# Designing a minibinder for a release factor domain protein

The target is a peptide chain release factor domain-containing protein from Alphaproteobacteria.

Target sequence: MQAETLAAIEAIKSAINLLRKHVGWDTALGRAAALEAQISSPNFWDSQENAQRVMREKTHLDQQIAAITELETQLQDQMDLIQLAEEENDTELVDEANAELARWLKSLAKNSLKACCLAKRMVITAL

Starting binder: SRRKRRMRRRLRMRKFPAMKELAAGVAAAQEHADGEMDPSDLIDEALGGFIESMEAIREAEDALN

Predicted structure:
């Protein structure tokens, strides 16, 4: 496995840790259950403004939990896939992944987070 | 077919770039704590982009079935 690929894997692991801290991973499921309990209460819709706020919070938290869980699952799957591609001498796929990493690191050093994320999404959409 | 198998493998490999993009966004958010955007807003933007990318890849994978 190339050094650039190993560095990317470590960066993703670090990001998982930061994301868990950001969302409050230890309490995330409890907070989601509490919001769900509010949504299920008999008087929930008495205030439409409060109902909309609570539903937005629940959707946002669920998306955060799902994204972190997906990232963890996909990290292992992608490590296995890259190893398999290397064993089958499919260097074109490995080289393509490494080239995208290089563009991302250069773009991050130059641009703001928001501009960088938008530019990279356009490349992925070209599939 | 051989082309379909290569396309599926290529699509699966596109998930790794999306994960790298998210990791870069999270790291940048940590560095820009005093910027124009709150670090939480930057992290939410990065997560939203990751979710969109994964959904796009899933849709493309389903189209190959």
């Amino acid at each position: 496995m190339q050094a650039e690929t190993l560095a990317a894997i470590e960066a993703i692991k670090s990001a998982i840790n930061l994301l868990r801290k950001h969302v409050g991973w230890d309490t995330a499921l409890g907070r989601a259950a509490a919001l769900e309990a509010q949504i299920s209460s008999p008087n929930f819709w008495d205030s439409q403004e409060n109902a909309q706020r609570v539903m937005r919070e629940k959707t946002h938290l669920d998306q955060q939990i799902a994204a972190i869980t997906e990232l963890e699952t996909q990290l292992q799957d992608q490590m296995d896939l890259i190893q398999l591609a290397e064993e089958e001498n499919d260097t074109e796929l490995v080289d393509e992944a490494n080239a995208e990493l290089a563009r991302w690191l250069k773009s991050l050093a130059k641009n703001s987070l928001k501009a960088c994320c938008l530019a990279k999404r356009m490349v992925i959409t070209a599939l | 077919s051989r082309r379909k198998r290569r396309m599926r493998r290529r699509l699966r490999m596109r998930k790794f770039p999306a994960m790298k993009e998210l990791a870069a966004g999270v790291a940048a958010a940590q560095e820009h704590a005093d910027g124009e955007m709150d670090p939480s807003d930057l992290i939410d933007e990065a997560l939203g982009g990751f979710i969109e990318s994964m959904e796009a890849i899933r849709e493309a994978e389903d189209a190959l079935n």

Nothing here comes from measurement: the structures and the effects on binding are all predictions.

## Helix 1 and the target's Q78–E100 region

What happens when the binder changes R to N at position 12 and E to D at position 52?

This mutant is predicted to weaken binding. N12 keeps the arginine's backbone hydrogen bond to target Q78 and its contact with target L81, while position 52 has no lasting partner either way. The binder shifts, parting its F16 from target I82 and its E21 from target W104, for reasons the local contacts leave unexplained. The starting binder remains the working design, on which the next mutant is built.

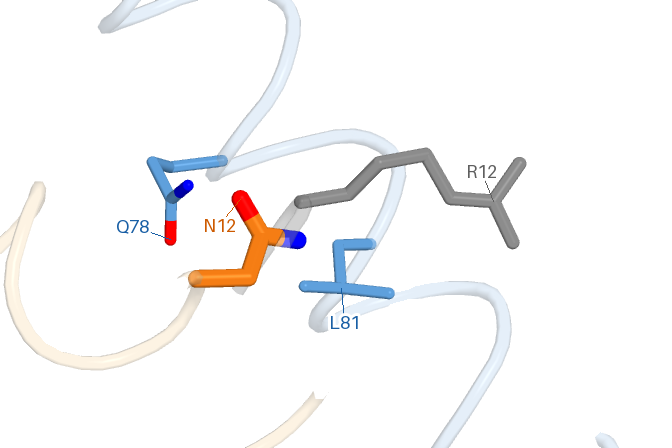
R to N at position 12 beside target Q78 and L81, with the old side chain gray, the new one orange and target residues blue. Throughout, dashed lines are the polar contacts of just the one model drawn; some don't hold up in repeat predictions, and the text doesn't count them.

How does the binder fare with M to I at position 13, L to W at 22, Q to A at 30 and E to G at 45?

Binding is predicted to weaken greatly, and the swaps are dropped. In the working design, M13 lies against target L81, I82 and L93, L22 against target L19 and L71, and Q30 against target L18; E45 only grazes target K114. The mutant cannot be placed reliably. Reshaping several packing side chains at once may spoil the fit.

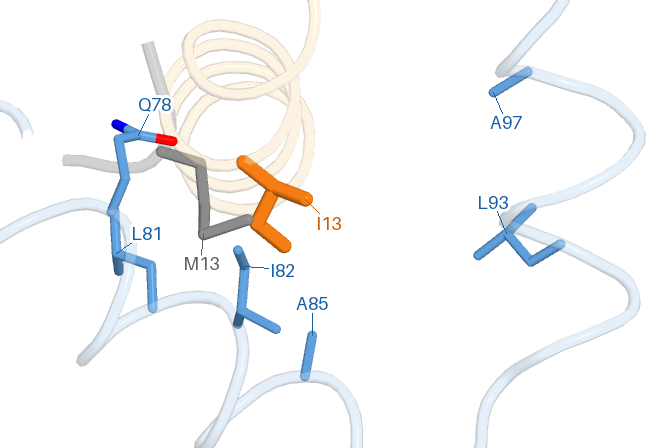
M to I at position 13, near target L81, I82 and L93.

What follows from R to D at position 9, R to P at 14, S to D at 40 and E to D at 52?

Together they are predicted to weaken binding, so none stays. The binder loses R9's salt bridges to target E88 and D90, and R14's to target E96 and E100. In a shifted pose, P14 meets target W104, D40 hydrogen-bonds to target H22 and D52 pairs with target K114. These gains apparently cannot replace positive charge facing an acidic surface, and proline may also distort the helix.

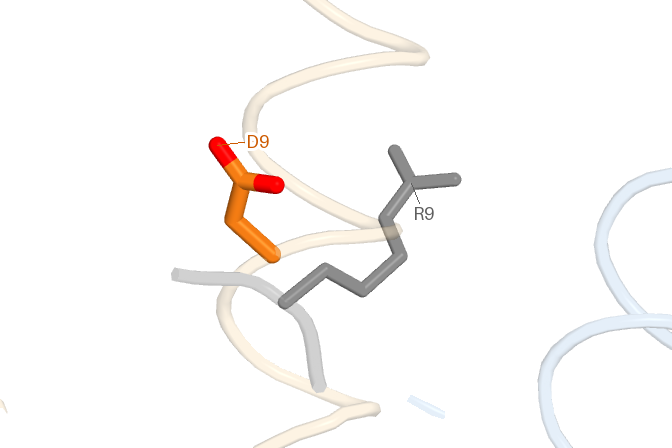
R to D at position 9, with the old binder laid onto the new pose.

And if the swaps are K to F at position 15 and A to G at 23?

The pair is predicted to weaken binding sharply and is discarded. Binder K15 normally rests on target Q78, and A23 on target A11 and I12. No dependable pose emerges for the mutant. Glycine removes a packing methyl group and tends to loosen helices, but the new aromatic ring could also be responsible.

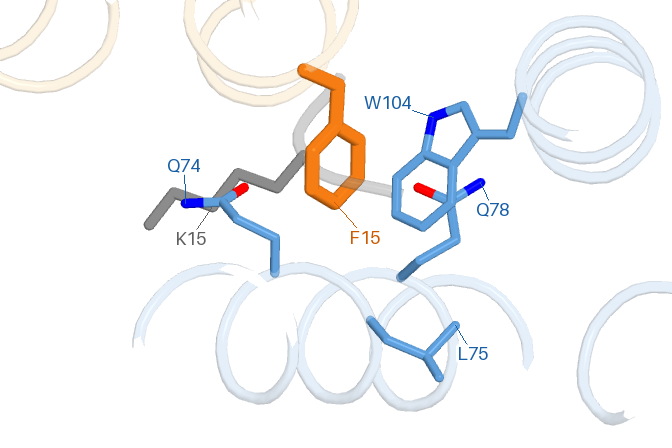
K to F at position 15, near target Q74, L75, Q78 and W104.

What is the effect of R to F at position 14 with F to A at 16?

This mutant is predicted to weaken binding severely and is set aside. Binder F16 ordinarily nestles among target T5, A8, I9, I12, Q78 and I82. The mutant sits differently, with A16 just brushing target W104 and F14 holding nothing in place of the arginine's salt bridges. Losing both a hydrophobic anchor and charge pairing probably explains the move.

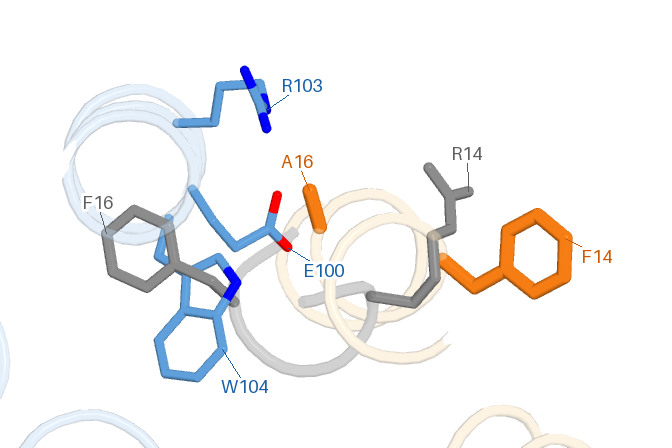
F to A at position 16 and R to F at 14 near target E100, R103 and W104, with the old binder laid onto the new pose.

How about M to F at position 13 and I to V at 43?

Predicted binding weakens greatly, leaving the working design unchanged. Binder M13 fits against target L81, I82 and L93, and I43 against target H22, but the mutant's placement is uncertain. A rigid ring may fit less easily than flexible methionine, or the shorter valine may give up useful packing.

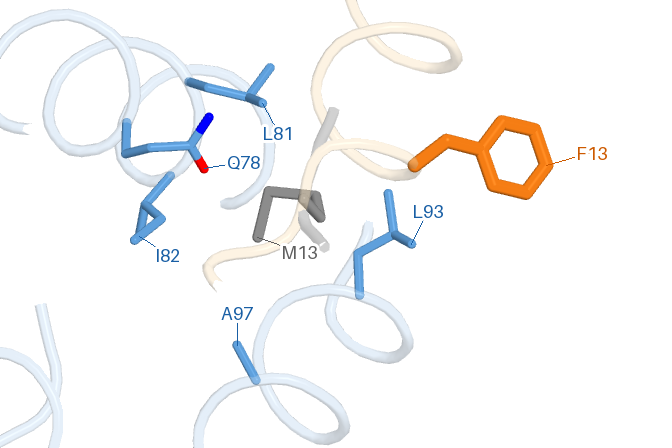
M to F at position 13 near target L81, I82 and L93, with the mutant laid onto the earlier pose.

## The middle of helix 1 and the face of helix 2

What comes of P to F at position 17 and A to V at 28?

These swaps are predicted to strengthen binding, and the mutant becomes the working design. Where proline touches target E100, F17 reaches target L101 and W104. V28 finds target L113, whereas alanine has no regular partner. The pose shifts, moving binder M13 off target L81 and I82 and onto A97. Added hydrophobic packing and a helix relieved of proline could both contribute.

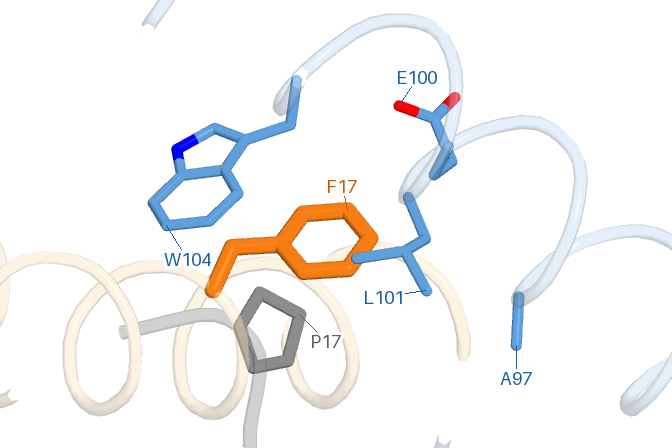
P to F at position 17, near target E100, L101 and W104.

Where do R to N at position 9 and V to Y at 26 lead?

They are predicted to weaken binding markedly, and neither is kept. In the working design, R9 pairs with target D90 and E92, while V26 sits among target A15, L18 and L19. The mutant has no trustworthy pose. Asparagine cannot form salt bridges, and tyrosine may be too large for the valine's site.

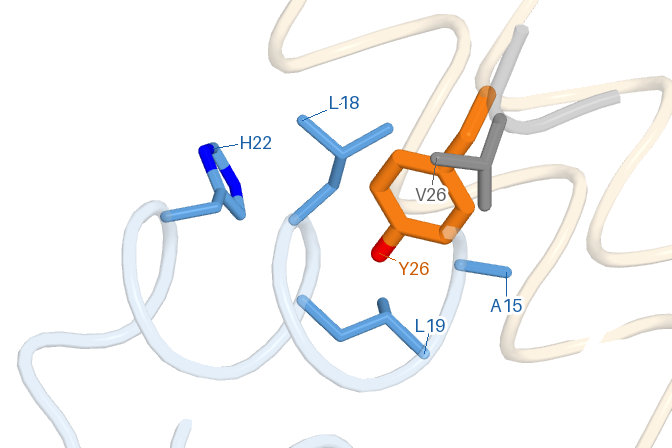
V to Y at position 26, near target A15, L18, L19 and H22.

What happens with R to E at position 6 and F to L at 50?

Binding is predicted to weaken steeply, so both swaps are dropped. Binder R6 only skims target E96, while F50 covers target E70 and L71. The mutant's contacts cannot be assigned with confidence, but glutamate could repel the acidic surface and leucine may cover less of the target than the ring does.

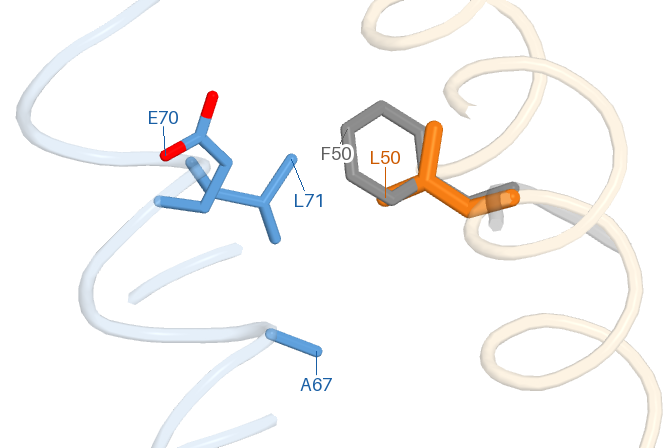
F to L at position 50, near target A67, E70 and L71.

How does a mutant with L to I at position 22 and M to Q at 54 compare?

It is predicted to weaken binding greatly and goes no further. Binder L22 leans on target L71, and M54 on target Q74; after the swaps, no clear pose remains. Both replacements roughly preserve size, suggesting that branching at 22 or polarity at 54 matters.

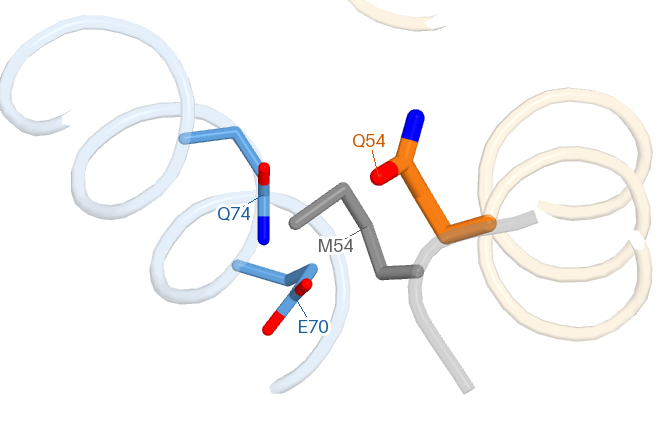
M to Q at position 54, near target E70 and Q74.

## Along the target's N-terminal helix

What results from R to N at position 12, F to Y at 16, A to G at 23 and V to I at 26?

The combination is predicted to weaken binding severely and is discarded. Binder R12 contacts target Q78 and L81, while the binder's F16, A23 and V26 line the target helix from T5 to L19. The mutant cannot be positioned reliably. Adding a hydroxyl, removing a methyl and enlarging valine may together disturb a close fit.

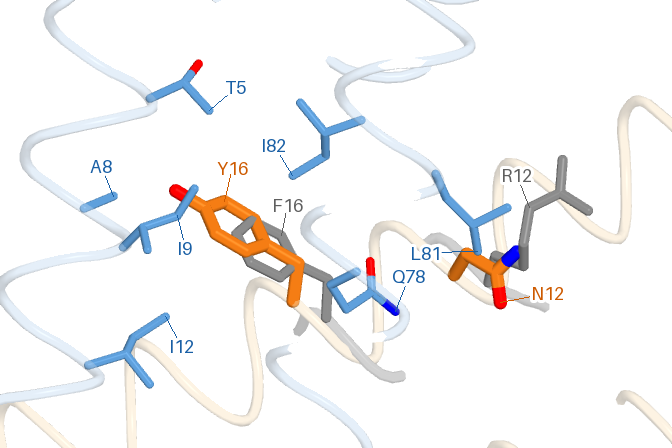
F to Y at position 16 and R to N at 12, near target A8, I9, I12, Q78 and L81.

What about E to S at position 21 with V to L at 26?

Predicted binding weakens sharply, so the working design stands. Binder position 21 trades contact with target L108 for packing and a hydrogen bond at target W104, and L26 keeps valine's partners. Farther away, binder D44 switches its hydrogen bond from target H60 to H22, and F50 leaves target E70. The larger leucine might displace helix 2, though the contacts hardly explain so large a loss.

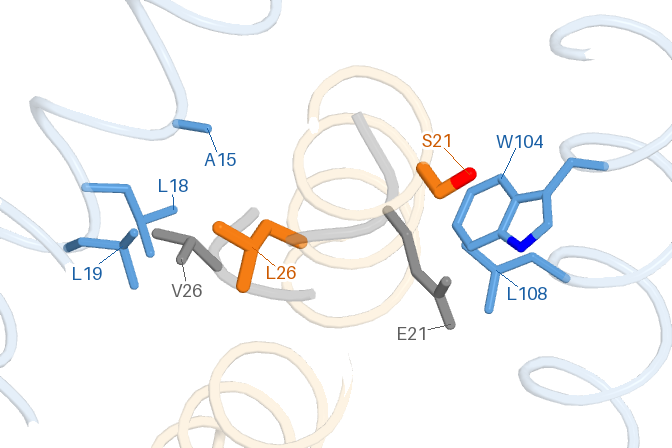
V to L at position 26 and E to S at 21, near target A15, L18, L19, W104 and L108.

How do R to Q at position 12 and F to Y at 16 affect the complex?

The two are predicted to weaken binding and are not retained. Q12 preserves the arginine's contacts and adds a hydrogen bond to target Q78. Y16, however, keeps only target A8, losing T5, I9, I12 and Q78. This largely nonpolar pocket seems poorly suited to a hydroxyl.

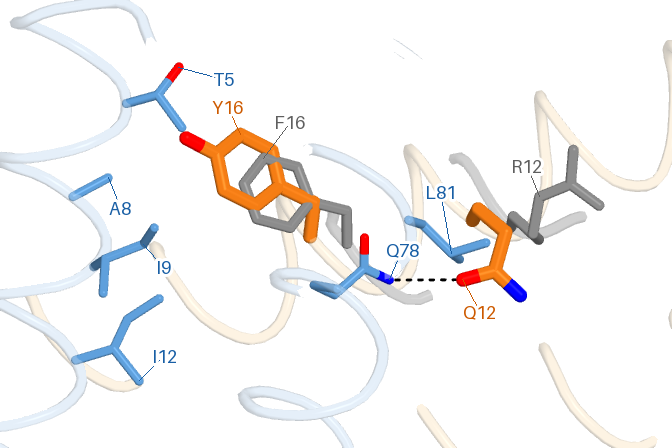
F to Y at position 16 and R to Q at 12, near target T5, A8, I9, I12 and Q78.

What if the binder takes F to K at position 16 and D to Q at 44?

This mutant is predicted to weaken binding greatly and is dropped. K16 holds none of phenylalanine's partners. In a different pose, binder position 44 abandons hydrogen bonds with target H60 and Q64 for one with the backbone of target A109. The cost of burying a charge in the ring's pocket plausibly drives the rearrangement.

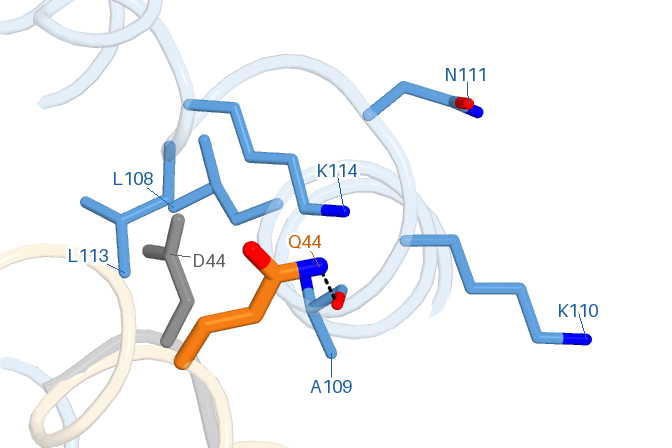
D to Q at position 44 near target L108, A109 and K110, with the old binder laid onto the new pose.

What do K to I at position 20 and Q to M at 30 bring?

Binding is predicted to strengthen, and both swaps join the working design. I20 keeps lysine's contact with target A8 and adds target W104, while M30 stays on target L18. Nearby, binder E21 pairs with target K114, A24 meets target L118 and A27 meets target C117. Nonpolar side chains probably suit these hydrophobic partners better, although neither swap is tested alone.

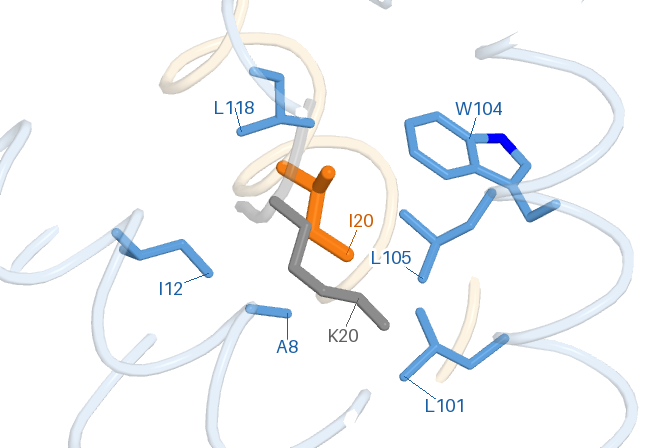
K to I at position 20, near target A8, I12, W104 and L118.

## Around the target's W104 and K114

How does the binder respond to K to S at position 15, E to D at 21, M to E at 37 and P to R at 39?

The set is predicted to strengthen binding, and all four enter the working design. D21 retains the salt bridge to target K114 and now also packs against that lysine and target W104. The other three positions have little or no target contact before or after. Binder E31 gains a salt bridge to target R121, and H32 reaches target L113. The shorter acid may allow a closer fit, but the credit cannot be divided.

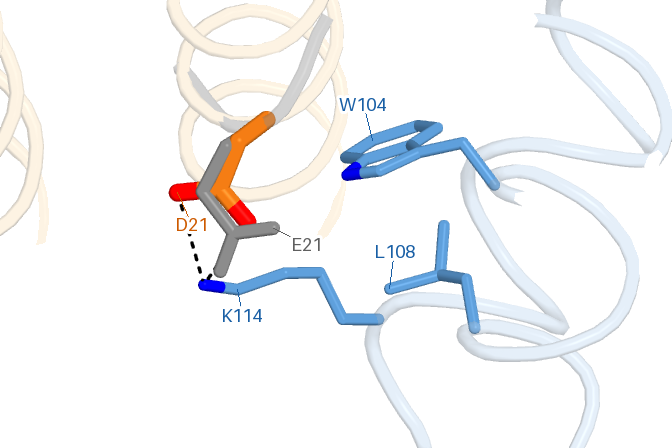
E to D at position 21, near target W104, L108 and K114.

What follows from F to L at position 17 and V to L at 26?

These swaps are predicted to weaken binding and are left out. L17 still touches target E100, L101 and W104, while L26 keeps target A15 and L19 but loses L18. Binder F16, M19 and I20 also lose target L101, Q78 and L118, respectively. Altered side-chain shapes may loosen packing along the helix even when hydrophobic character is preserved.

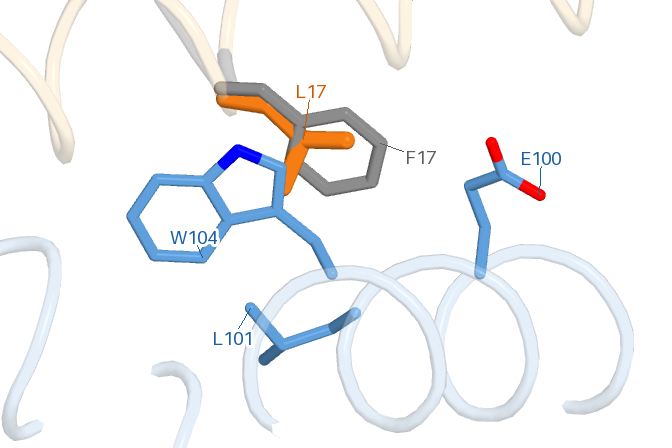
F to L at position 17, near target E100, L101 and W104.

And with D to E at position 21 and E to L at 36?

The mutant is predicted to weaken binding, so it is not adopted. E21 still pairs with target K114 but loses target W104, and binder F16 slips off target A8. Position 36 gives up only a faint contact with target H22. This fits a preference for the shorter acid, though an exposed leucine could contribute.

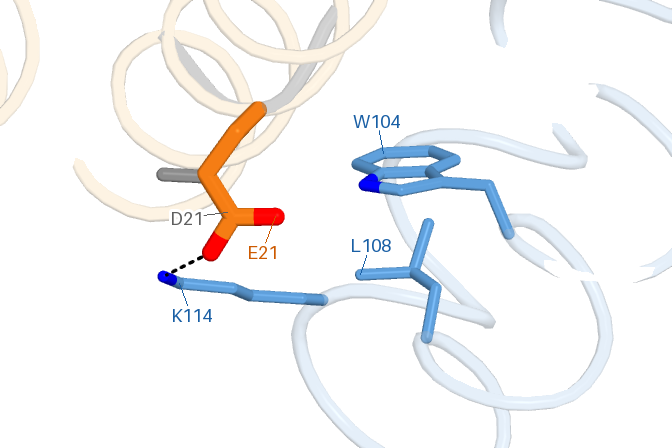
D to E at position 21, near target W104, L108 and K114.

## The whole interface

The best design overall carries S15, F17, I20, D21, V28, M30, E37 and R39, which together are predicted to strengthen binding greatly over the start.

Final binder: SRRKRRMRRRLRMRSFFAMIDLAAGVAVAMEHADGEEDRSDLIDEALGGFIESMEAIREAEDALN

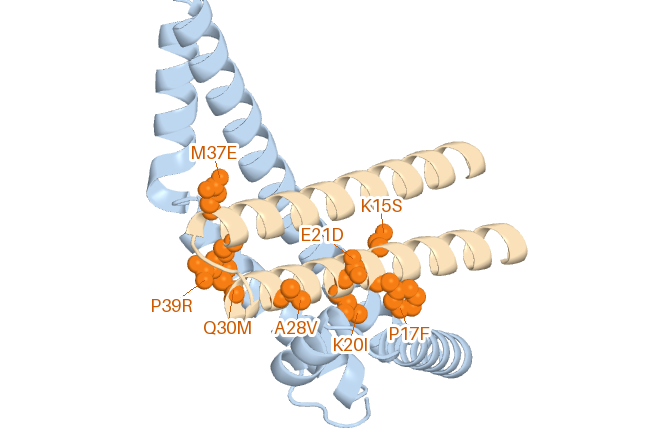
The final complex, with the target pale blue, the binder pale orange and side chains that differ from the start as orange spheres.

Because the swaps come in groups, preferences at single positions are inferences. The predictions favor a hydrophobic face on binder helix 1: F16 and M19 around target I12 and Q78, F17 and I20 against target W104, V28 against target L113, and M30 against target L18. Compact A23 and V26 appear to suit the target's N-terminal helix, with flexible M13 and L22 completing the binder's face.

They also favor complementary charges: binder R9 toward target E96, a short acid at 21 toward target K114, and E31 toward target R121. On binder helix 2, nonpolar I43, L47, F50, I51 and M54 supply packing, while D44 hydrogen-bonds to target H60.

The predictions argue against a small, hydroxyl-bearing or charged residue at binder position 16, side chains larger than valine at 26, glycine at 23, proline at 14 or 17, and removing the arginines that face the target's acidic patch.